Scientist: Which surface of the target does this nanobody cover? The target is an antibiotic biosynthesis monooxygenase from Actinomycetota, and both chains are numbered sequentially, without antibody conventions.

Target: MSLVVVAHIRAKEGQEAALEEALSALVLASHDEEGCIAYALHRNVEDPRDFSTVEQWASPEAIGAHFETDHLQAVLARAEELLDGAPDIRTYAAIPVGGEKGAL

Starting nanobody: QVQLQESGGGLVQAGGSLRLSCAASGSKLSHYVMGWYRQAPGKQRELVAVIFSVVTEYADSVKGRFTISRDNAKNTVYLQMDSLRPEDTAVYYCNAEDLVRGNPHYWGQGTQVTVSS

Structure prediction before any mutation:
Amino acid sequence: MSLVVVAHIRAKEGQEAALEEALSALVLASHDEEGCIAYALHRNVEDPRDFSTVEQWASPEAIGAHFETDHLQAVLARAEELLDGAPDIRTYAAIPVGGEKGAL
Amino acid sequence: QVQLQESGGGLVQAGGSLRLSCAASGSKLSHYVMGWYRQAPGKQRELVAVIFSVVTEYADSVKGRFTISRDNAKNTVYLQMDSLRPEDTAVYYCNAEDLVRGNPHYWGQGTQVTVSS
Repeated sequence: MSLVVVAHIRAKEGQEAALEEALSALVLASHDEEGCIAYALHRNVEDPRDFSTVEQWASPEAIGAHFETDHLQAVLARAEELLDGAPDIRTYAAIPVGGEKGAL
Repeated sequence: QVQLQESGGGLVQAGGSLRLSCAASGSKLSHYVMGWYRQAPGKQRELVAVIFSVVTEYADSVKGRFTISRDNAKNTVYLQMDSLRPEDTAVYYCNAEDLVRGNPHYWGQGTQVTVSS
């Protein structure tokens, strides 16, 4: 059963471009993980400091493995430089409605 | 499933220091937001500090006086409490938020901190 992760990540003022670059690299590396079904990066349309990821993982074990990877840990090691506070990370199970358009 | 055990509470005079420990078992902490909360008699439980990896956040009332940290090798989270005040008197609870299992919160049993004037 797949799981969806939604993260909200806020850049420190002046670090918006650096955070976008770091998150973009994280996204590309995460696509190579065996249990990663999807990993997509977004920016708030009005607030350039506010980013989100929407992710789909094959299992809780795949998400746990993701937290152990060098590419995720490299971004977290820069958190004091880049982030305004801790990321808000939430995990969901899909409620399938509407066929293909209700699926991720 | 993670289990949490707090220790290090006690009686201390105002201006003193204590270090609380939260030993975790049953899981690695890499996918948990770890935190300390406190509850004074007759009050709601309130956030004191949280840590995820190296990112920390503090309640305004404790900034500059309290420090949360973690030791992944010991699977333990600490709260260093300096410049203690009588209003810091409370039961302190360790909390773990599991980011991979739908964000449930797990709580320790609590440890009493009493700051006398």

Colleague: It covers a helical stretch with the neighbouring loop and strand. The target offers hydrophobic I63, F67, L76 and I89, acidic E61 and E68, and exposed backbone at A86, I89 and T91. All structures and binding outcomes here are computed, not measured.

Scientist: What does V100P+R101Y do to the nanobody?

Colleague: In CDR3, V100 rests against the target's I63 and F67, and R101 forms a salt bridge with E61. Predicted affinity is far lower than for the start, and no reliable pose emerges. The pair restricts the backbone and removes a charge, but this variant cannot show whether either alone is harmful.

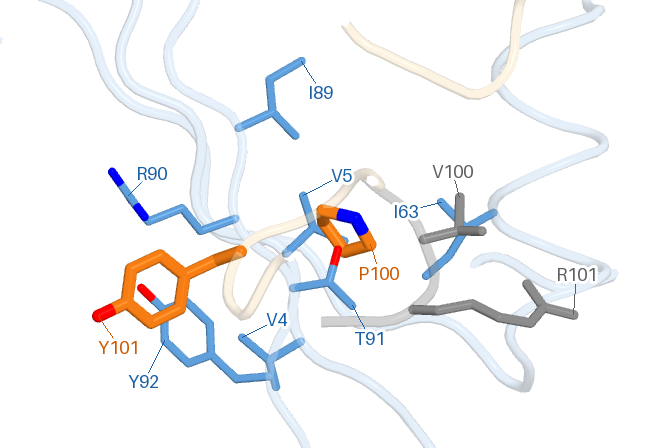
V100P+R101Y is overlaid on the earlier pose near target I63, I89 and T91, with old side chains gray, new ones orange and target residues blue. Throughout, dashed lines are the polar contacts of just the one model drawn; only those that persist from model to model count as bonds in the text.

Scientist: And G102Q+N103L, further along that loop?

Colleague: G102 only grazes the target's T91, while N103 lies against R90 and hydrogen-bonds to the backbone of I89 and T91. The predicted effect is negative, with the pose uncertain. Leucine cannot make those side-chain hydrogen bonds, though losing glycine's flexibility may also matter.

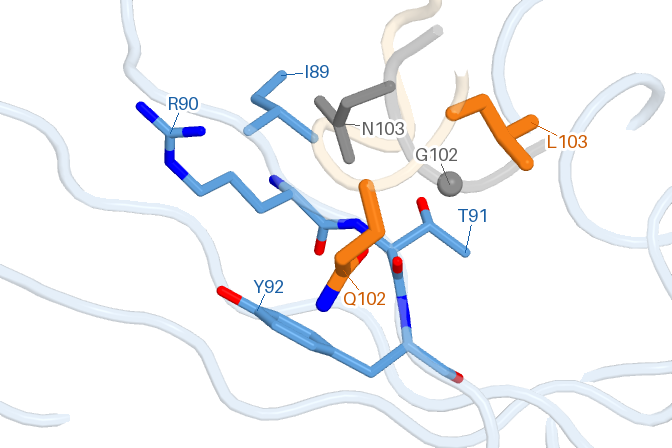
G102Q+N103L is overlaid on the earlier pose beside target I89, R90 and T91.

Scientist: How does E57L+V100L fare?

Colleague: E57, in CDR2, touches the target's G85 and A86 and hydrogen-bonds to the A86 backbone; V100 meets I63 and F67. Predicted affinity is much lower, and the nanobody has no dependable placement. A lost polar contact or crowding at position 100 could be responsible.

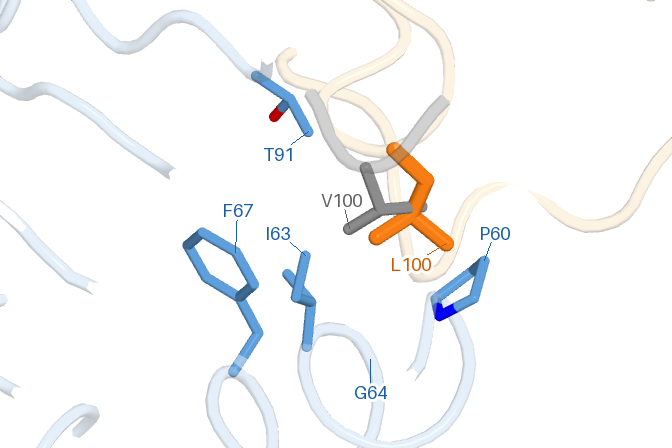
V100L is shown with target P60, I63, G64 and F67.

Scientist: What about F52I alone?

Colleague: F52, in CDR2, sits against the target's F67, L76 and I89. The mutation has a negative predicted effect and leaves the pose unresolved. Isoleucine is hydrophobic too, so the ring's breadth and shape probably matter on this patch.

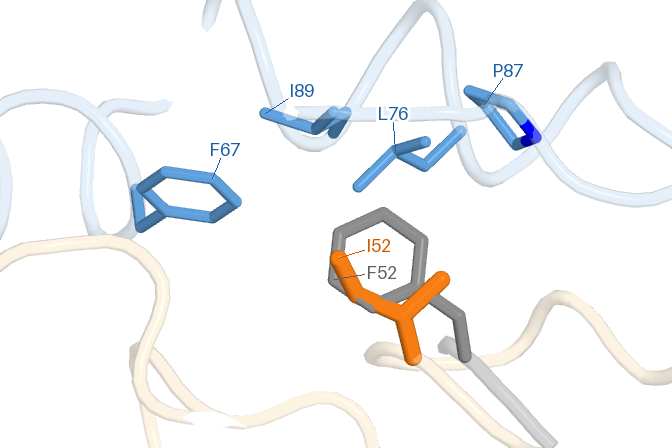
F52I is shown with target F67, L76, P87 and I89.

Scientist: Suppose the variant is F52N+S53K?

Colleague: That replaces the same ring along with S53, which touches the target's L76. Predicted affinity falls sharply, without a trustworthy pose. An amide and a charged side chain are both plausibly poor partners for a greasy surface.

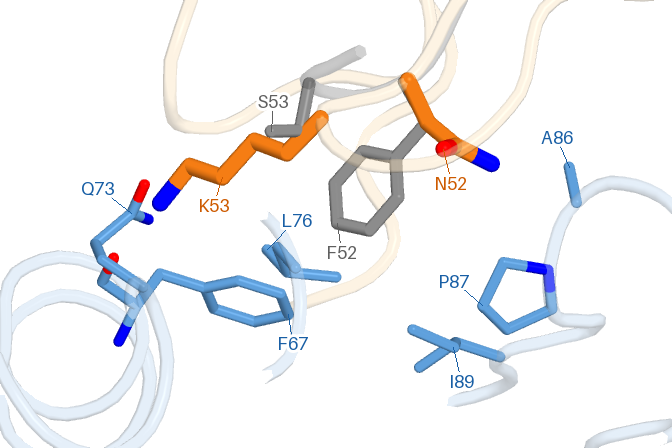
F52N+S53K is overlaid on the earlier pose near target F67, Q73, L76 and I89.

Scientist: What happens with L99V?

Colleague: L99, in CDR3, contacts the target's F67 and I89, and its backbone hydrogen-bonds to T91. With valine, predicted affinity is lower and the binding geometry unclear. One carbon fewer may leave the side chain too short to fill that space.

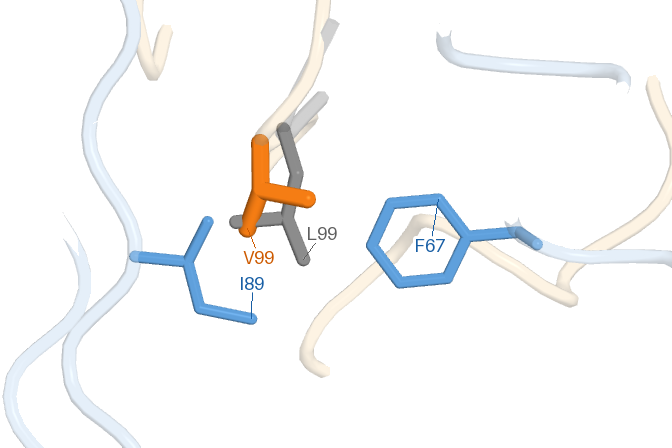
L99V is shown with target F67 and I89.

Scientist: And F52D+G102Y?

Colleague: F52 covers the hydrophobic patch, and G102 just brushes the target's T91. The predicted effect is strongly negative, and no pose is convincing. Burying a carboxylate is usually costly, and tyrosine may strain the loop, but their shares cannot be separated.

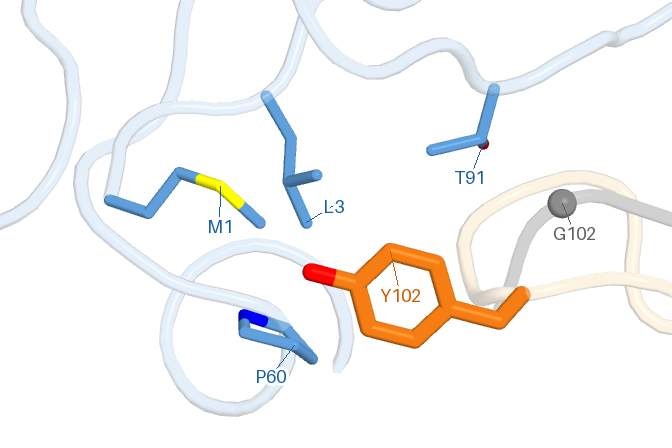
G102Y is overlaid on the earlier pose near target L3, P60 and T91.

Scientist: How about F52P+G102A at those same positions?

Colleague: Again the ring against the target's F67, L76 and I89 goes, with the glycine near T91. Predicted affinity is far lower, and the placement is again doubtful. Proline likely covers too little of the patch and may distort CDR2; the alanine's part is unknown.

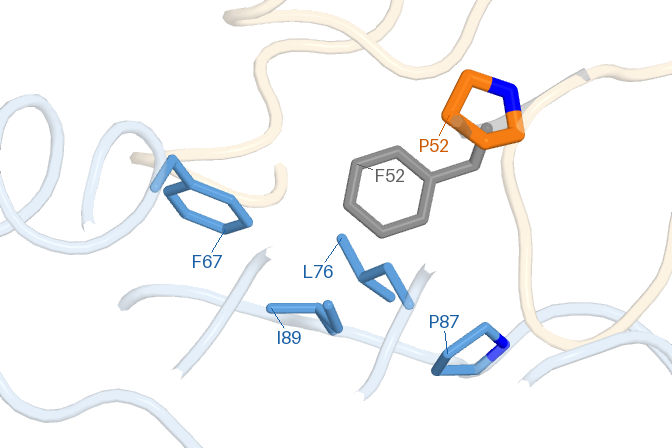
F52P is overlaid on the earlier pose near target F67, L76 and I89.

Scientist: What comes of S53Y+V55L?

Colleague: In CDR2, S53 touches the target's L76, and V55 touches A79 and A86. Predicted affinity is much higher, making this the running best. Y53 lies against Q73 and L76 and hydrogen-bonds to the F67 backbone, while L55 keeps valine's partners. The nanobody's E57 loses its G85 contact and its hydrogen bond to A86. Wider coverage of the helices may outweigh that loss, but the credit belongs to the pair.

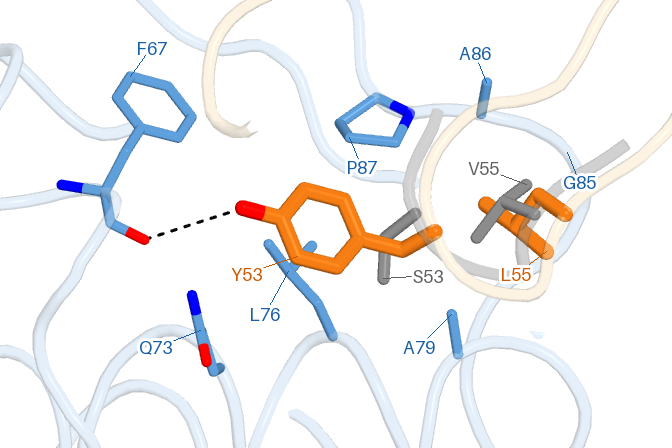
S53Y+V55L is shown with target F67, Q73, L76, A79 and A86.

Scientist: From there, what does F52L+Y53N do?

Colleague: F52 now meets the target's L76, P87 and I89, and Y53 has the contacts just described. The predicted effect is heavily negative against the running best, with no secure pose. Removing both rings probably strips away too much packing surface.

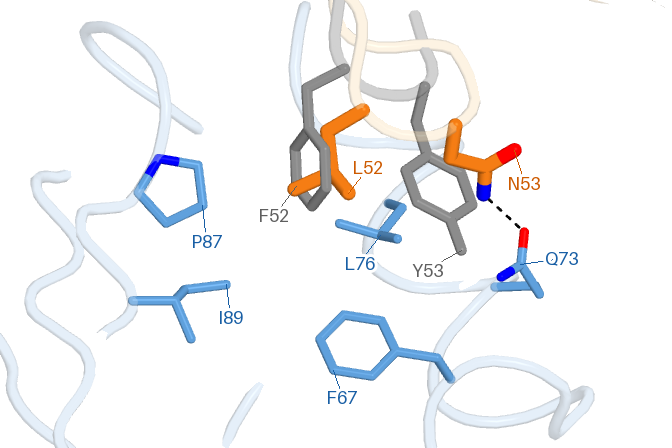
F52L+Y53N is shown with target F67, Q73, L76, P87 and I89.

Scientist: And S30Q+V100P?

Colleague: S30, in CDR1, hydrogen-bonds to the target's E68, and V100 contacts P60, I63 and F67. Predicted affinity is higher, so both mutations join the running best. Q30 keeps the E68 bond, and P100 touches P60 and I63. The nanobody's H31 shifts from F67 to G64 and E68, Y53 gains packing against F67, and L55 loses A79 and A86. Proline may hold CDR3 in a useful shape, though glutamine could contribute. Its earlier showing, with another partner mutation and background, was evidently no general verdict.

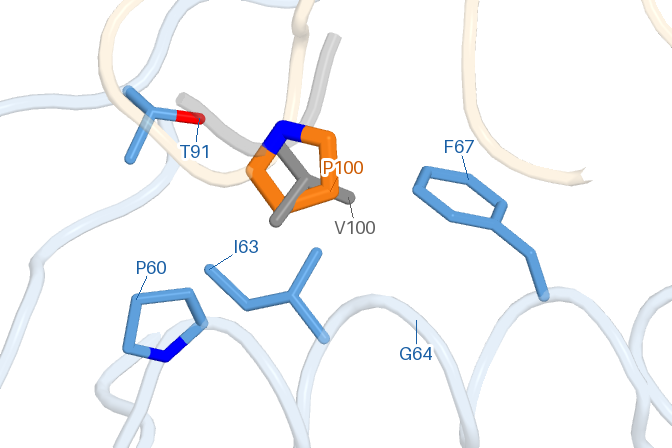
V100P is shown with target P60, I63, G64 and F67.

Scientist: What is the effect of L99I?

Colleague: L99 still touches the target's F67 and I89, with its backbone bonded to T91. The predicted effect is positive, and this becomes the running best. I99 retains all those contacts. Elsewhere, F52 gains the target's L76, E57 gains G85 and P100 gains F67, while H31 loses G64 and E68. Isoleucine branches like valine but is as large as leucine, which may fill the space while seating the loops better.

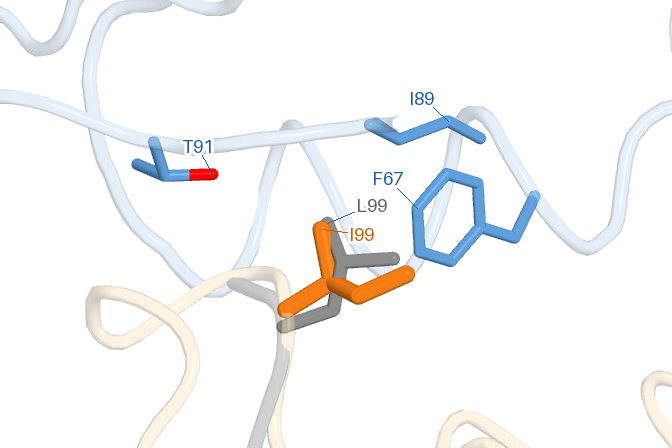
L99I is shown with target F67, I89 and T91.

Scientist: What about L55V+R101Y?

Colleague: L55 now touches the target's A79, and R101 lies against P60 while salt-bridging E61. Predicted affinity is about unchanged, and the running best stays. V55 meets L76 and A86 instead; Y101 keeps P60 and hydrogen-bonds to E61. A neutral donor can apparently stand in for the charge here.

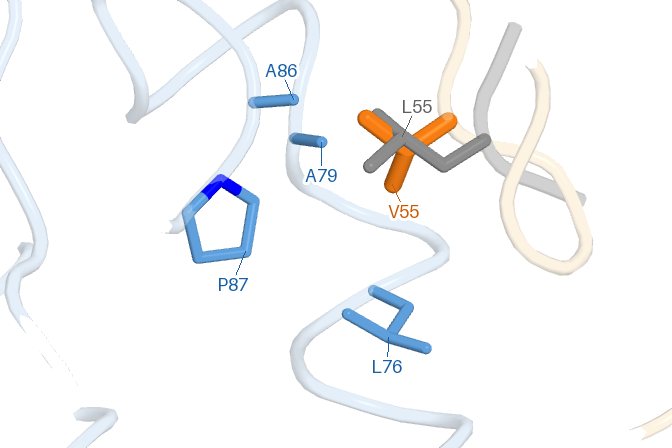
L55V is shown with target L76, A79, A86 and P87.

Scientist: And Y53S+P100V?

Colleague: Y53 by now contacts the target's F67, E68, Q73 and L76, hydrogen-bonding to E68, and P100 meets P60, I63 and F67. Predicted affinity drops steeply. S53 keeps only L76, while V100 retains all of proline's partners. The nanobody's V54 loses L76, and E57 loses G85 and its A86 hydrogen bond, though H31 gains F67 and F52 gains I89. Less packing or a looser CDR3 could explain the drop.

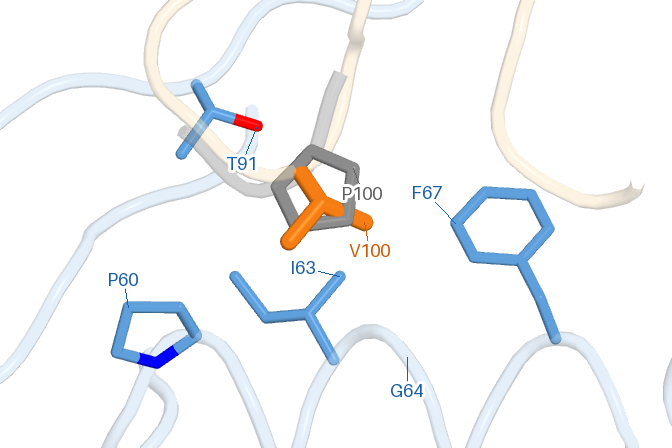
P100V is shown with target P60, I63, G64 and F67.

Scientist: What does L55V do by itself?

Colleague: It replaces the leucine touching the target's A79. The predicted effect is roughly neutral, so the running best keeps L55. V55 contacts L76, and the nanobody's E57 loses its packing against G85 and A86. Either aliphatic residue seems adequate, which also suggests R101Y was close to neutral when paired with this mutation.

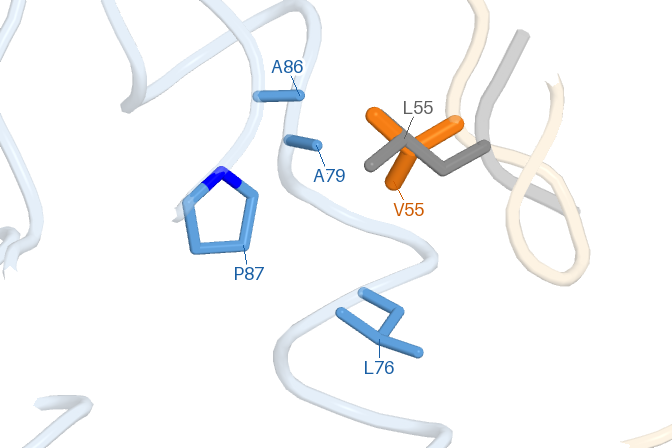
L55V is shown beside target L76, A79, A86 and P87.

Scientist: And Y53S by itself?

Colleague: It removes the ring spanning the target's F67, E68, Q73 and L76, and its bond to E68. Predicted affinity is about the same, and the running best holds. S53 merely skims Q73 and L76, and E57 loses G85. However, the nanobody's K28 gains a salt bridge with E68, and H31 touches G64 and hydrogen-bonds to its backbone, so CDR1 may compensate. Y53S+P100V differs from this variant only at position 100, so proline matters there, at least alongside S53. Since valine makes the same contacts, loop shape is a plausible reason.

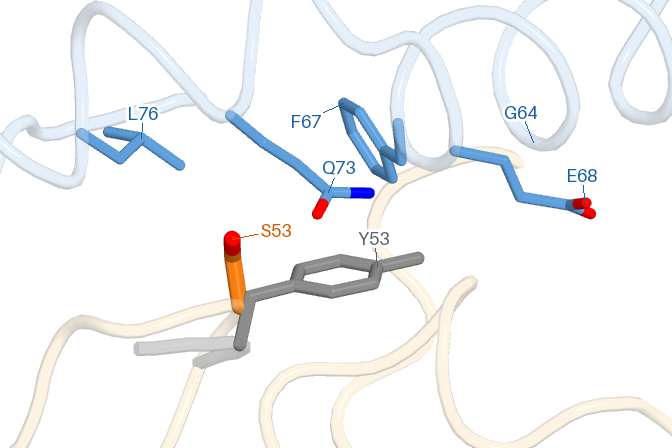
Y53S is shown with target G64, F67, E68, Q73 and L76.

Scientist: What does E57Q+G102D give?

Colleague: E57 contacts the target's G85 and A86 and bonds to the A86 backbone, while G102 lightly touches T91. The predicted effect is strongly negative, with no credible pose. Glutamine may be a weaker hydrogen-bond acceptor, or aspartate may disturb CDR3; neither mutation is isolated.

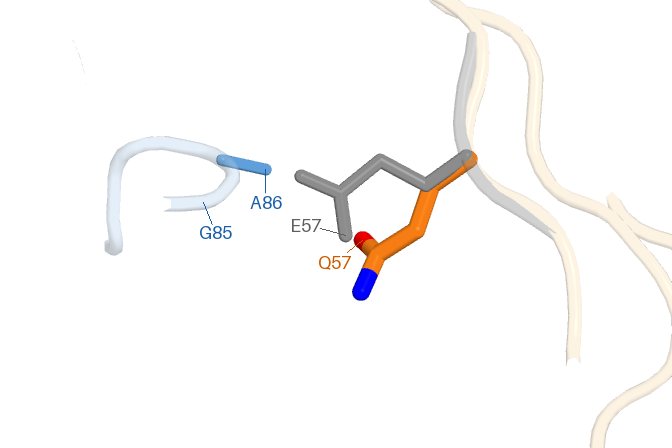
E57Q is overlaid on the earlier pose beside target G85 and A86.

Scientist: Which design is best overall?

Colleague: The one carrying S30Q+S53Y+V55L+L99I+V100P. Its predicted affinity is far higher than the start's, and its interface is modelled with confidence.

Final nanobody: QVQLQESGGGLVQAGGSLRLSCAASGSKLQHYVMGWYRQAPGKQRELVAVIFYVLTEYADSVKGRFTISRDNAKNTVYLQMDSLRPEDTAVYYCNAEDIPRGNPHYWGQGTQVTVSS

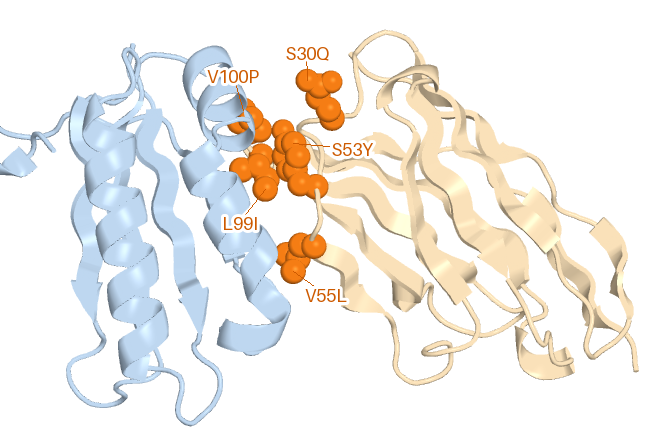
The final complex has the target in pale blue and the nanobody in pale orange, with side chains that differ from the start as orange spheres.

Scientist: So what does this target want from a binder?

Colleague: The predictions favor close hydrophobic packing around the target's I63, F67, L76 and I89. On the nanobody, that means phenylalanine at 52, isoleucine at 99 in preference to leucine or valine, and proline at 100 in the final setting. Around that core, they favor polar partners: Q30 for the target's E68, E57 for the A86 backbone, and N103 for the backbone of I89 and T91, although none of these is tested alone.

There is latitude at 53 for tyrosine or serine, at 55 for leucine or valine, and at 101 for arginine or tyrosine facing E61, though the two reversions at 53 and 55 are not tested together. The predictions argue against replacing F52 or shortening residue 99. They also counsel keeping G102, since every variant that changes it has lower predicted affinity, albeit always with a second mutation.